Minibinder variants against Paracoccus FMN reductase

The target is FMN reductase from Paracoccus: MVVVASINGSPHKPSRTQHLLAELCAAMGESIALELRLIELSEVATDLFSAPQRCDISAKGESILRQAENAEILIVGTPVYRASYTGLLKQFFDLLDEDCMKGRIAVPVANGETPMHGLMLEHQMRPLFSSIGIVTTSTTLFATQHEISDEGALSRRLRDAAQMTALEAVQMYTMRSCMGLESFSPRSGARQDEGGRGVVSFTSKKPTSRVSP

The starting minibinder is: MPTPTLRILGAAAIDGVRVMLAEIDGELYVLVPDPDATLDALAAAASRLADDVTPDRLERVGETAGITVYRLRPR

In silico complex, binder last:
Amino acid sequence: MVVVASINGSPHKPSRTQHLLAELCAAMGESIALELRLIELSEVATDLFSAPQRCDISAKGESILRQAENAEILIVGTPVYRASYTGLLKQFFDLLDEDCMKGRIAVPVANGETPMHGLMLEHQMRPLFSSIGIVTTSTTLFATQHEISDEGALSRRLRDAAQMTALEAVQMYTMRSCMGLESFSPRSGARQDEGGRGVVSFTSKKPTSRVSP
Amino acid sequence: MPTPTLRILGAAAIDGVRVMLAEIDGELYVLVPDPDATLDALAAAASRLADDVTPDRLERVGETAGITVYRLRPR
Repeated sequence: MVVVASINGSPHKPSRTQHLLAELCAAMGESIALELRLIELSEVATDLFSAPQRCDISAKGESILRQAENAEILIVGTPVYRASYTGLLKQFFDLLDEDCMKGRIAVPVANGETPMHGLMLEHQMRPLFSSIGIVTTSTTLFATQHEISDEGALSRRLRDAAQMTALEAVQMYTMRSCMGLESFSPRSGARQDEGGRGVVSFTSKKPTSRVSP
Repeated sequence: MPTPTLRILGAAAIDGVRVMLAEIDGELYVLVPDPDATLDALAAAASRLADDVTPDRLERVGETAGITVYRLRPR
């Protein structure tokens, strides 16, 4: 069973973005058993902006951040606002613990008015994820507004694209799990001594538990 | 209100209708992203995941995050 967080960065409820995320969740469930966490940022916006630093945010905001940080795959969706992701999504990602996110898998998702808005996925979302060590699928899901009905039904093209992207994410996860790559999660310990603790203390003291075999 | 956490037991698709089967506190739910799906289509797809799913066992209980939620009543 894989823990998946579906994160909707739209400030609106309902949103067109939610239907892309729902289709991806269902498509992913066809390939692997899921623990699915549905995170609607519009419902916690006040909590995410309640303080400038994470240590002072509400308990509800902290709980939401931890649920995302403990997910193994993130499905991250946003409408295109001013050639970018939403400010609400940015705030959420600014509060995440970078050390928790390193090596996690993300699926970038967006919707916009024109096909050119899909460039936001490449120029804005991938750099955002890579800045905190998140690895993204090669495929992404982008929809124009006409590809989503007013009721939220997706075109055949979108449903097929969701299948392919979901499969890629599951394959990335499965390959890392089967090969034991999860044990090589890039913690900062690679920059620290071999013990992975107190690097400052390391410089003041040799590893005297040496020769412990 | 805590963020919903759903244990997805499986998913199936028939004729473009996707459903997920979820367990919450020992009860079964059918989760549907397609708003246009009929109860007959949902029951057909859900029957790939559970035994004897008929339309009368599906009770709509709400929606969340673009997903319509049906409770799957015991037989």

All structures and binding effects described here are computed predictions, and none has been measured.

The first variant combines two binder mutations, p.Ile8Leu and p.Ala65Thr. Ile8, in the first strand, forms a backbone hydrogen bond with target Leu34 and rests against Leu34 and Leu36, while loop residue Ala65 touches target Leu38 and Glu40. The pair is predicted to diminish binding sharply, so the starting design remains the incumbent. No reliable bound arrangement emerges. Leucine may suit the strand less than isoleucine does, or threonine may crowd the loop, but the effects cannot be separated.

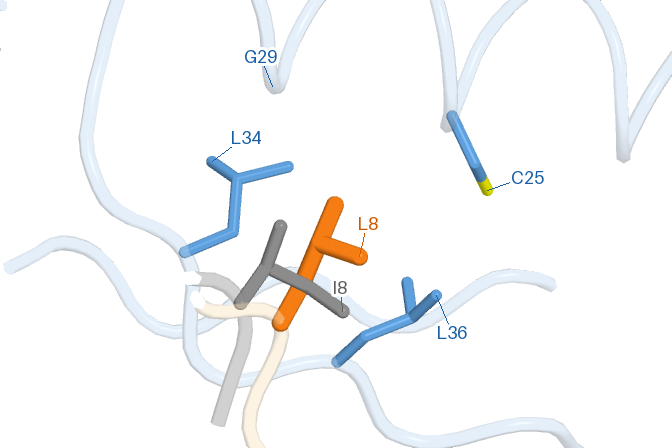
The p.Ile8Leu site, with the old side chain in gray, the new one in orange, and target Cys25, Gly29, Leu34 and Leu36 in blue. These views use one predicted model apiece and draw its polar contacts as dashes; the text goes by what most predictions agree on, which may be fewer bonds.

With p.Ala65Val, only the alanine against target Leu38 and Glu40 changes. This is computed to be highly unfavorable and is dropped. The binder no longer docks convincingly, perhaps because valine, like threonine, branches right beside the backbone, where the loop may have little room.

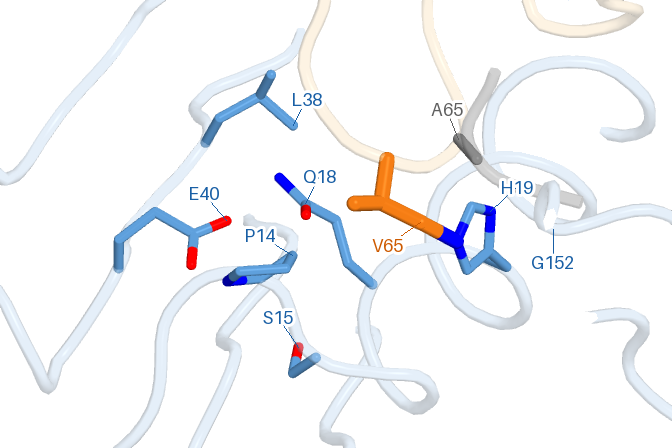
Binder p.Ala65Val among target residues including Gln18, His19, Leu38 and Glu40.

The mutation p.Ala65Gly removes the methyl group that meets those same target residues. The variant is expected to be a much weaker binder, and Ala65 stays. Its placement on the target is uncertain. Glycine gives up a small nonpolar contact and probably loosens the loop as well.

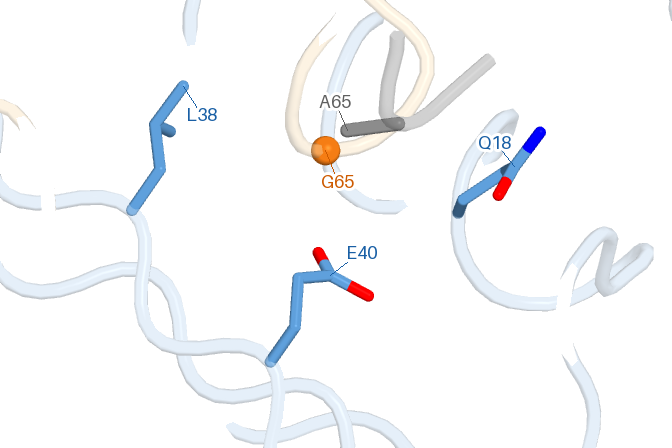
Binder p.Ala65Gly with target Gln18, Leu38 and Glu40.

Next along the loop, p.Gly66Asn replaces a glycine that only grazes target Gln18, His19 and Ala22. Predicted binding diminishes greatly, leaving the incumbent in place. There is no dependable model of this complex. A side chain may not fit so near the target helix, or the turn may need backbone angles that glycine adopts most easily.

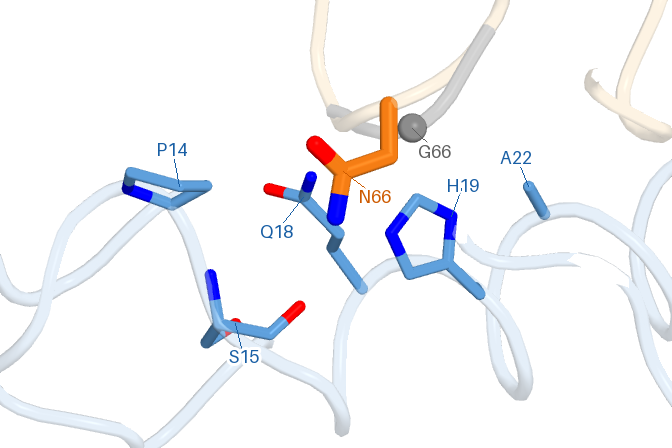
The p.Gly66Asn variant laid onto the earlier design's pose, near target Gln18, His19 and Ala22.

In the binder's N-terminal loop, p.Thr3Val alters a residue lying against target Leu38 and Ile39. It is predicted to boost binding, and this variant becomes the incumbent. Val3 keeps both contacts and adds target Arg37, Ile64 and Gln67. Exchanging a hydroxyl for a methyl preserves the shape of the side chain and likely suits this largely nonpolar patch better.

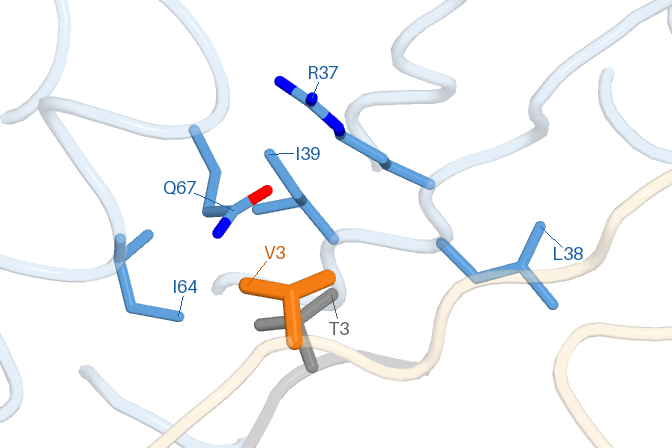
Binder p.Thr3Val with target Arg37, Leu38, Ile39, Ile64 and Gln67.

The mutation p.Arg18Gln falls in the second strand, where arginine forms salt bridges with target Glu23 and Glu30 and lies across Ala26 and Ala27. The change is computed to be strongly unfavorable, so Arg18 is retained. No trustworthy binding mode is found. Glutamine is shorter and uncharged, and presumably cannot replace a link to two acidic side chains on the target helix.

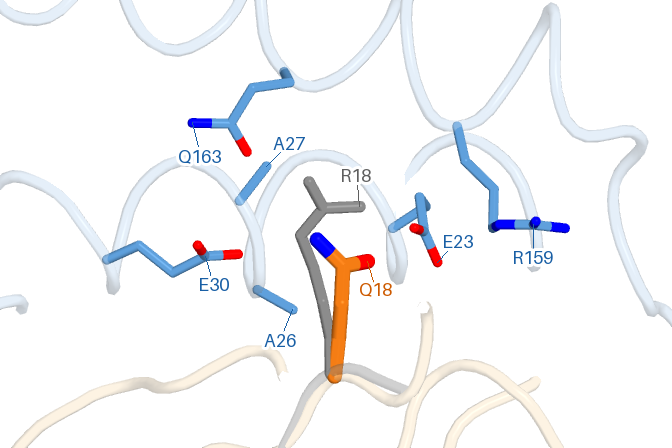
The p.Arg18Gln variant overlaid on the earlier design's pose, with target Glu23, Ala26, Ala27, Glu30, Arg159 and Gln163.

Another variant pairs p.Pro4Leu with p.Met20Tyr. Loop residue Pro4 makes a backbone hydrogen bond to target Leu38, and Met20, in the second strand, touches target Ala26. A far weaker binder is expected, and neither mutation is kept. The complex cannot be modelled with confidence. A rigid tyrosine ring could clash with the target helix and leucine could disturb the loop, but neither can be singled out.

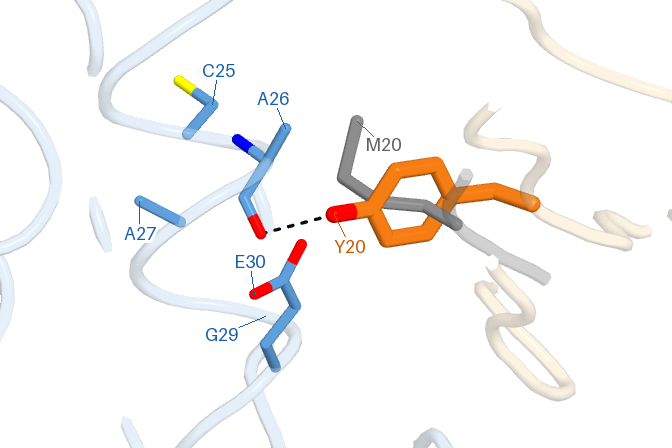
Binder p.Met20Tyr beside target Cys25, Ala26, Ala27, Gly29 and Glu30.

On its own, p.Pro4Ser replaces the proline whose backbone bonds to target Leu38. Predicted binding is essentially unchanged, and the incumbent stands. Ser4 preserves the hydrogen bond and also leans on Leu38, while binder Val3 loses contact with target Arg37. Proline itself thus seems dispensable, although this does not establish that leucine would be tolerated.

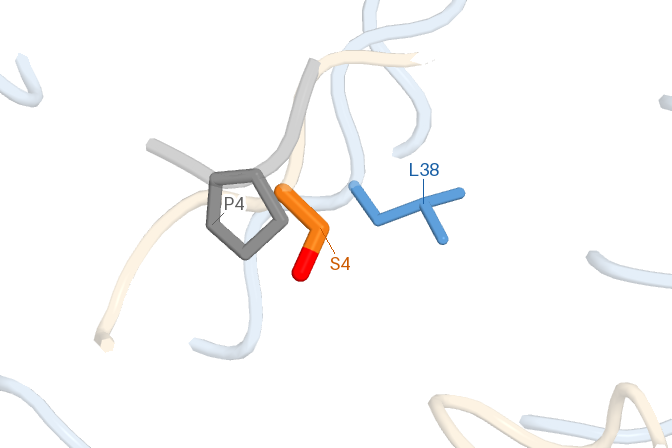
Binder p.Pro4Ser next to target Leu38.

In the fifth strand, p.Ile67Leu reshapes a side chain that touches target Ala22. This is predicted to boost binding substantially, and it joins Val3 in a new incumbent. Leu67 still meets Ala22, and binder Met20 now reaches target Leu36. Moving the branch point away from the backbone may let the neighboring nonpolar surfaces settle closer together, though so modest a change in contacts does not fully explain the size of the effect.

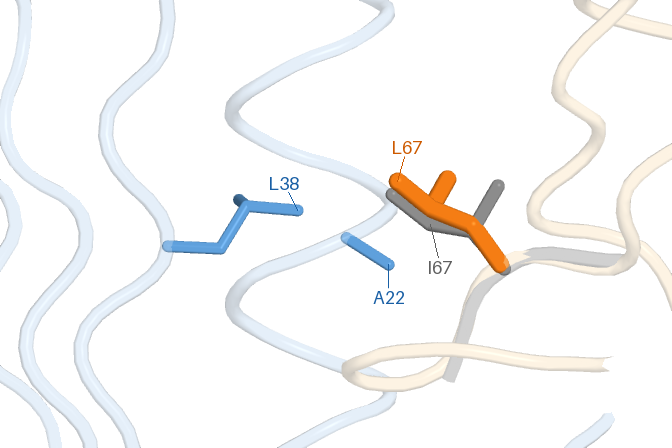
Binder p.Ile67Leu with target Ala22 and Leu38.

The mutations p.Met1Ser and p.Leu42Ile come together. The binder's Met1 just brushes target Lys60, and its Leu42, in the first helix, has no consistent contact with the target. The combination is computed to be favorable, and both mutations pass into the incumbent. Ser1 lightly touches target Gln67, Ile42 still lacks a steady partner on the target, and binder Pro2 gains contact with target Lys60. The N-terminus may sit better, or the helix may pack differently within the binder; which mutation matters is unresolved.

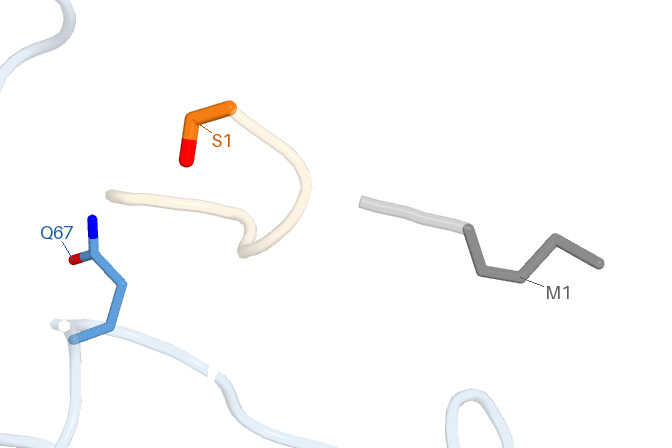
Binder p.Met1Ser near target Gln67, with the old binder laid onto the new pose.

With p.Pro2Tyr, an aromatic residue replaces the loop proline resting on target Lys60 and Ser63. The variant is expected to bind about as well as the incumbent, which keeps Pro2. Tyr2 touches the same residues, suggesting that the larger ring finds little extra to grip at this edge of the site.

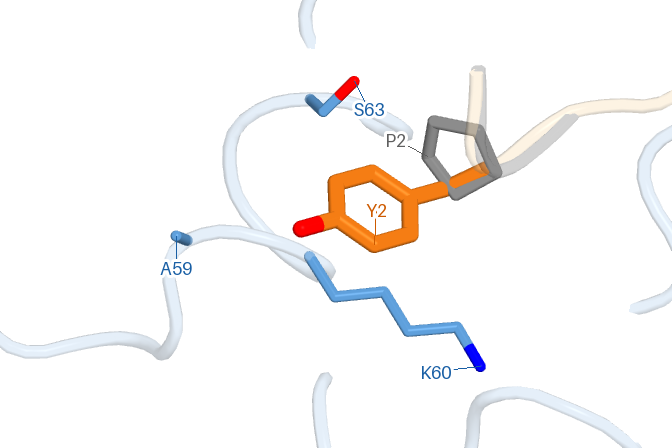
Binder p.Pro2Tyr with target Ala59, Lys60 and Ser63.

In the first strand, p.Ala11Arg changes a small residue set against target Gly29 and Glu30. It is predicted to diminish binding severely and is not adopted. The variant has no well-defined position on the target. Although a positive charge might seem to complement Glu30, the close approach to the helix at Gly29 probably leaves too little space for arginine.

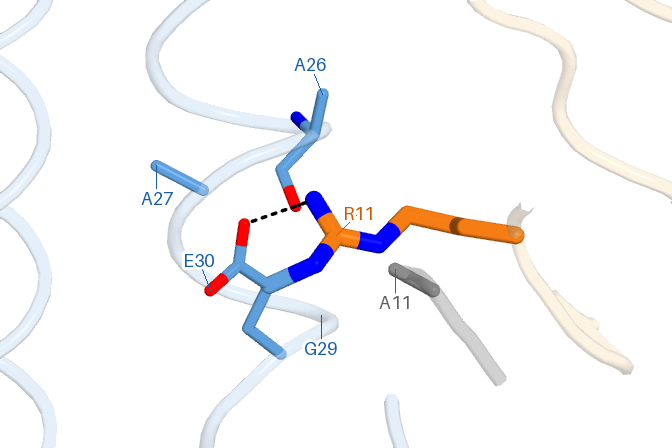
Binder p.Ala11Arg with target Ala26, Ala27, Gly29 and Glu30.

The mutation p.Ala65Gln revisits the loop alanine, which in the incumbent touches target Leu38. Its computed effect is roughly neutral, so alanine remains. Gln65 maintains the Leu38 contact. Size alone therefore seems not to explain the earlier results here: alanine and glutamine both avoid the beta branching of valine and threonine and the flexibility of glycine. The comparison is imperfect, since the mutations adopted in between may make the binder more forgiving.

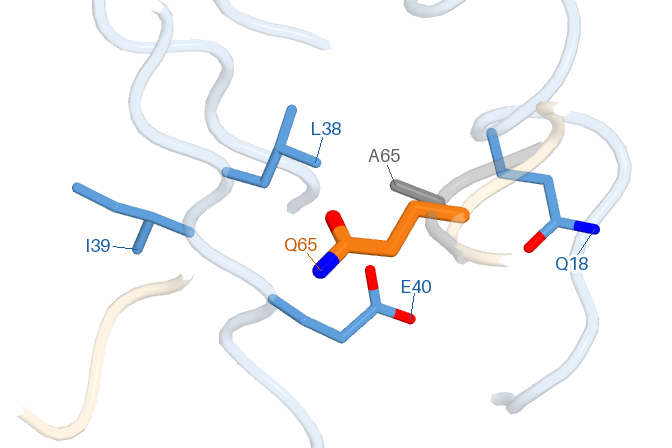
Binder p.Ala65Gln with target Gln18, Leu38, Ile39 and Glu40.

In another loop, p.Pro33Gln replaces a proline lying on target Ala22, Glu23 and Ala26. This variant is expected to be a weaker binder and is set aside. Gln33 keeps Ala22 and Glu23, loses Ala26, touches target Leu154 and hydrogen bonds to the backbone of target Gly152. Elsewhere, binder Pro4 gains packing against target Leu38, but binder Arg18 loses its hydrogen bond to the backbone of target Arg159. The new contacts apparently do not repay the loss of proline's rigidity and the disturbance at Arg18.

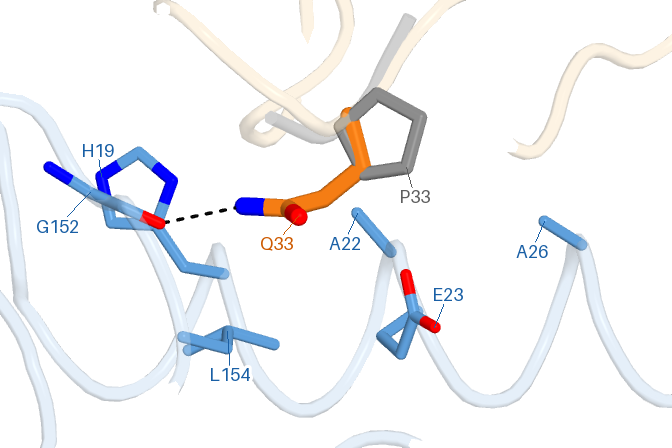
Binder p.Pro33Gln with target His19, Ala22, Glu23, Ala26, Gly152 and Leu154.

The mutation p.Ala13Ser adds a hydroxyl to a first-strand residue that scarcely reaches target Glu30. Binding is predicted to stay about the same, and the incumbent is unchanged. Ser13 forms a hydrogen bond with Glu30, but at the rim of the interface that bond may merely replace one with water.

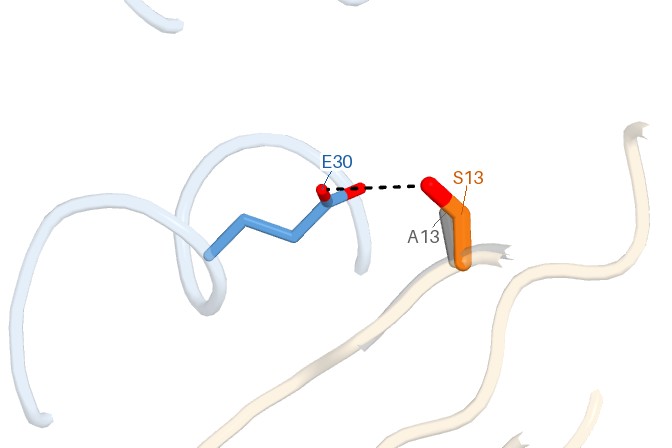
Binder p.Ala13Ser beside target Glu30.

The best design overall carries p.Met1Ser, p.Thr3Val, p.Leu42Ile and p.Ile67Leu. Its interface is modelled with confidence, and it is expected to be a much stronger binder than the starting design.

Its sequence is: SPVPTLRILGAAAIDGVRVMLAEIDGELYVLVPDPDATLDAIAAAASRLADDVTPDRLERVGETAGLTVYRLRPR

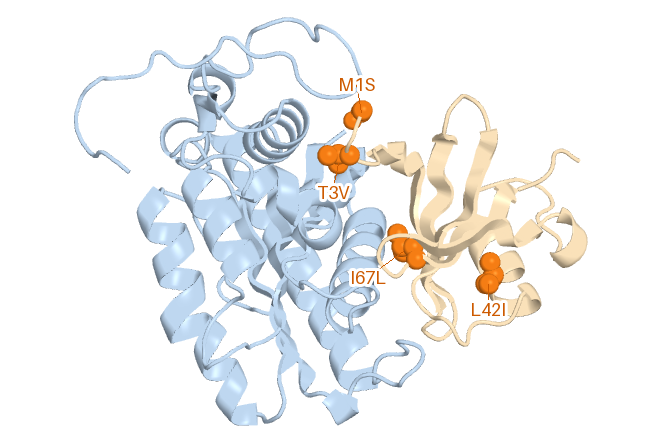
The whole final complex, with the target in pale blue, the binder in pale orange and the side chains that differ from the start as orange spheres.

Against this target, the predictions favor a binder that pairs with a target strand and covers the neighboring helix. Binder Pro4, Leu6 and Ile8 make backbone hydrogen bonds to target Leu38, Leu36 and Leu34, respectively, with the Leu6 and Ile8 side chains nestled among those leucines. Nonpolar residues of suitable shape are preferred nearby: valine over threonine at binder position 3, facing target Ile39 and Ile64, and leucine over isoleucine at position 67, facing target Ala22. Binder Met20 spans the target's helix and strand, and Pro35 rests on the target loop from Glu151 to Ala153. Along the helix, the predictions favor arginine at binder position 18 to bridge target Glu23 and Glu30, proline at 33, and small residues where the fit looks tight, namely alanine at 11 and glycine at 66.

They disfavor removing the charge at binder position 18, introducing arginine at 11, glutamine at 33 or asparagine at 66, and placing glycine or a beta-branched residue at 65, where alanine or glutamine serves. Leucine at 4 or 8 and tyrosine at 20 remain suspect, but like threonine at 65 they appear only in paired mutations. Extra bulk at position 2, serine at 4 and an added hydrogen bond at 13 are tolerated without a predicted gain in binding.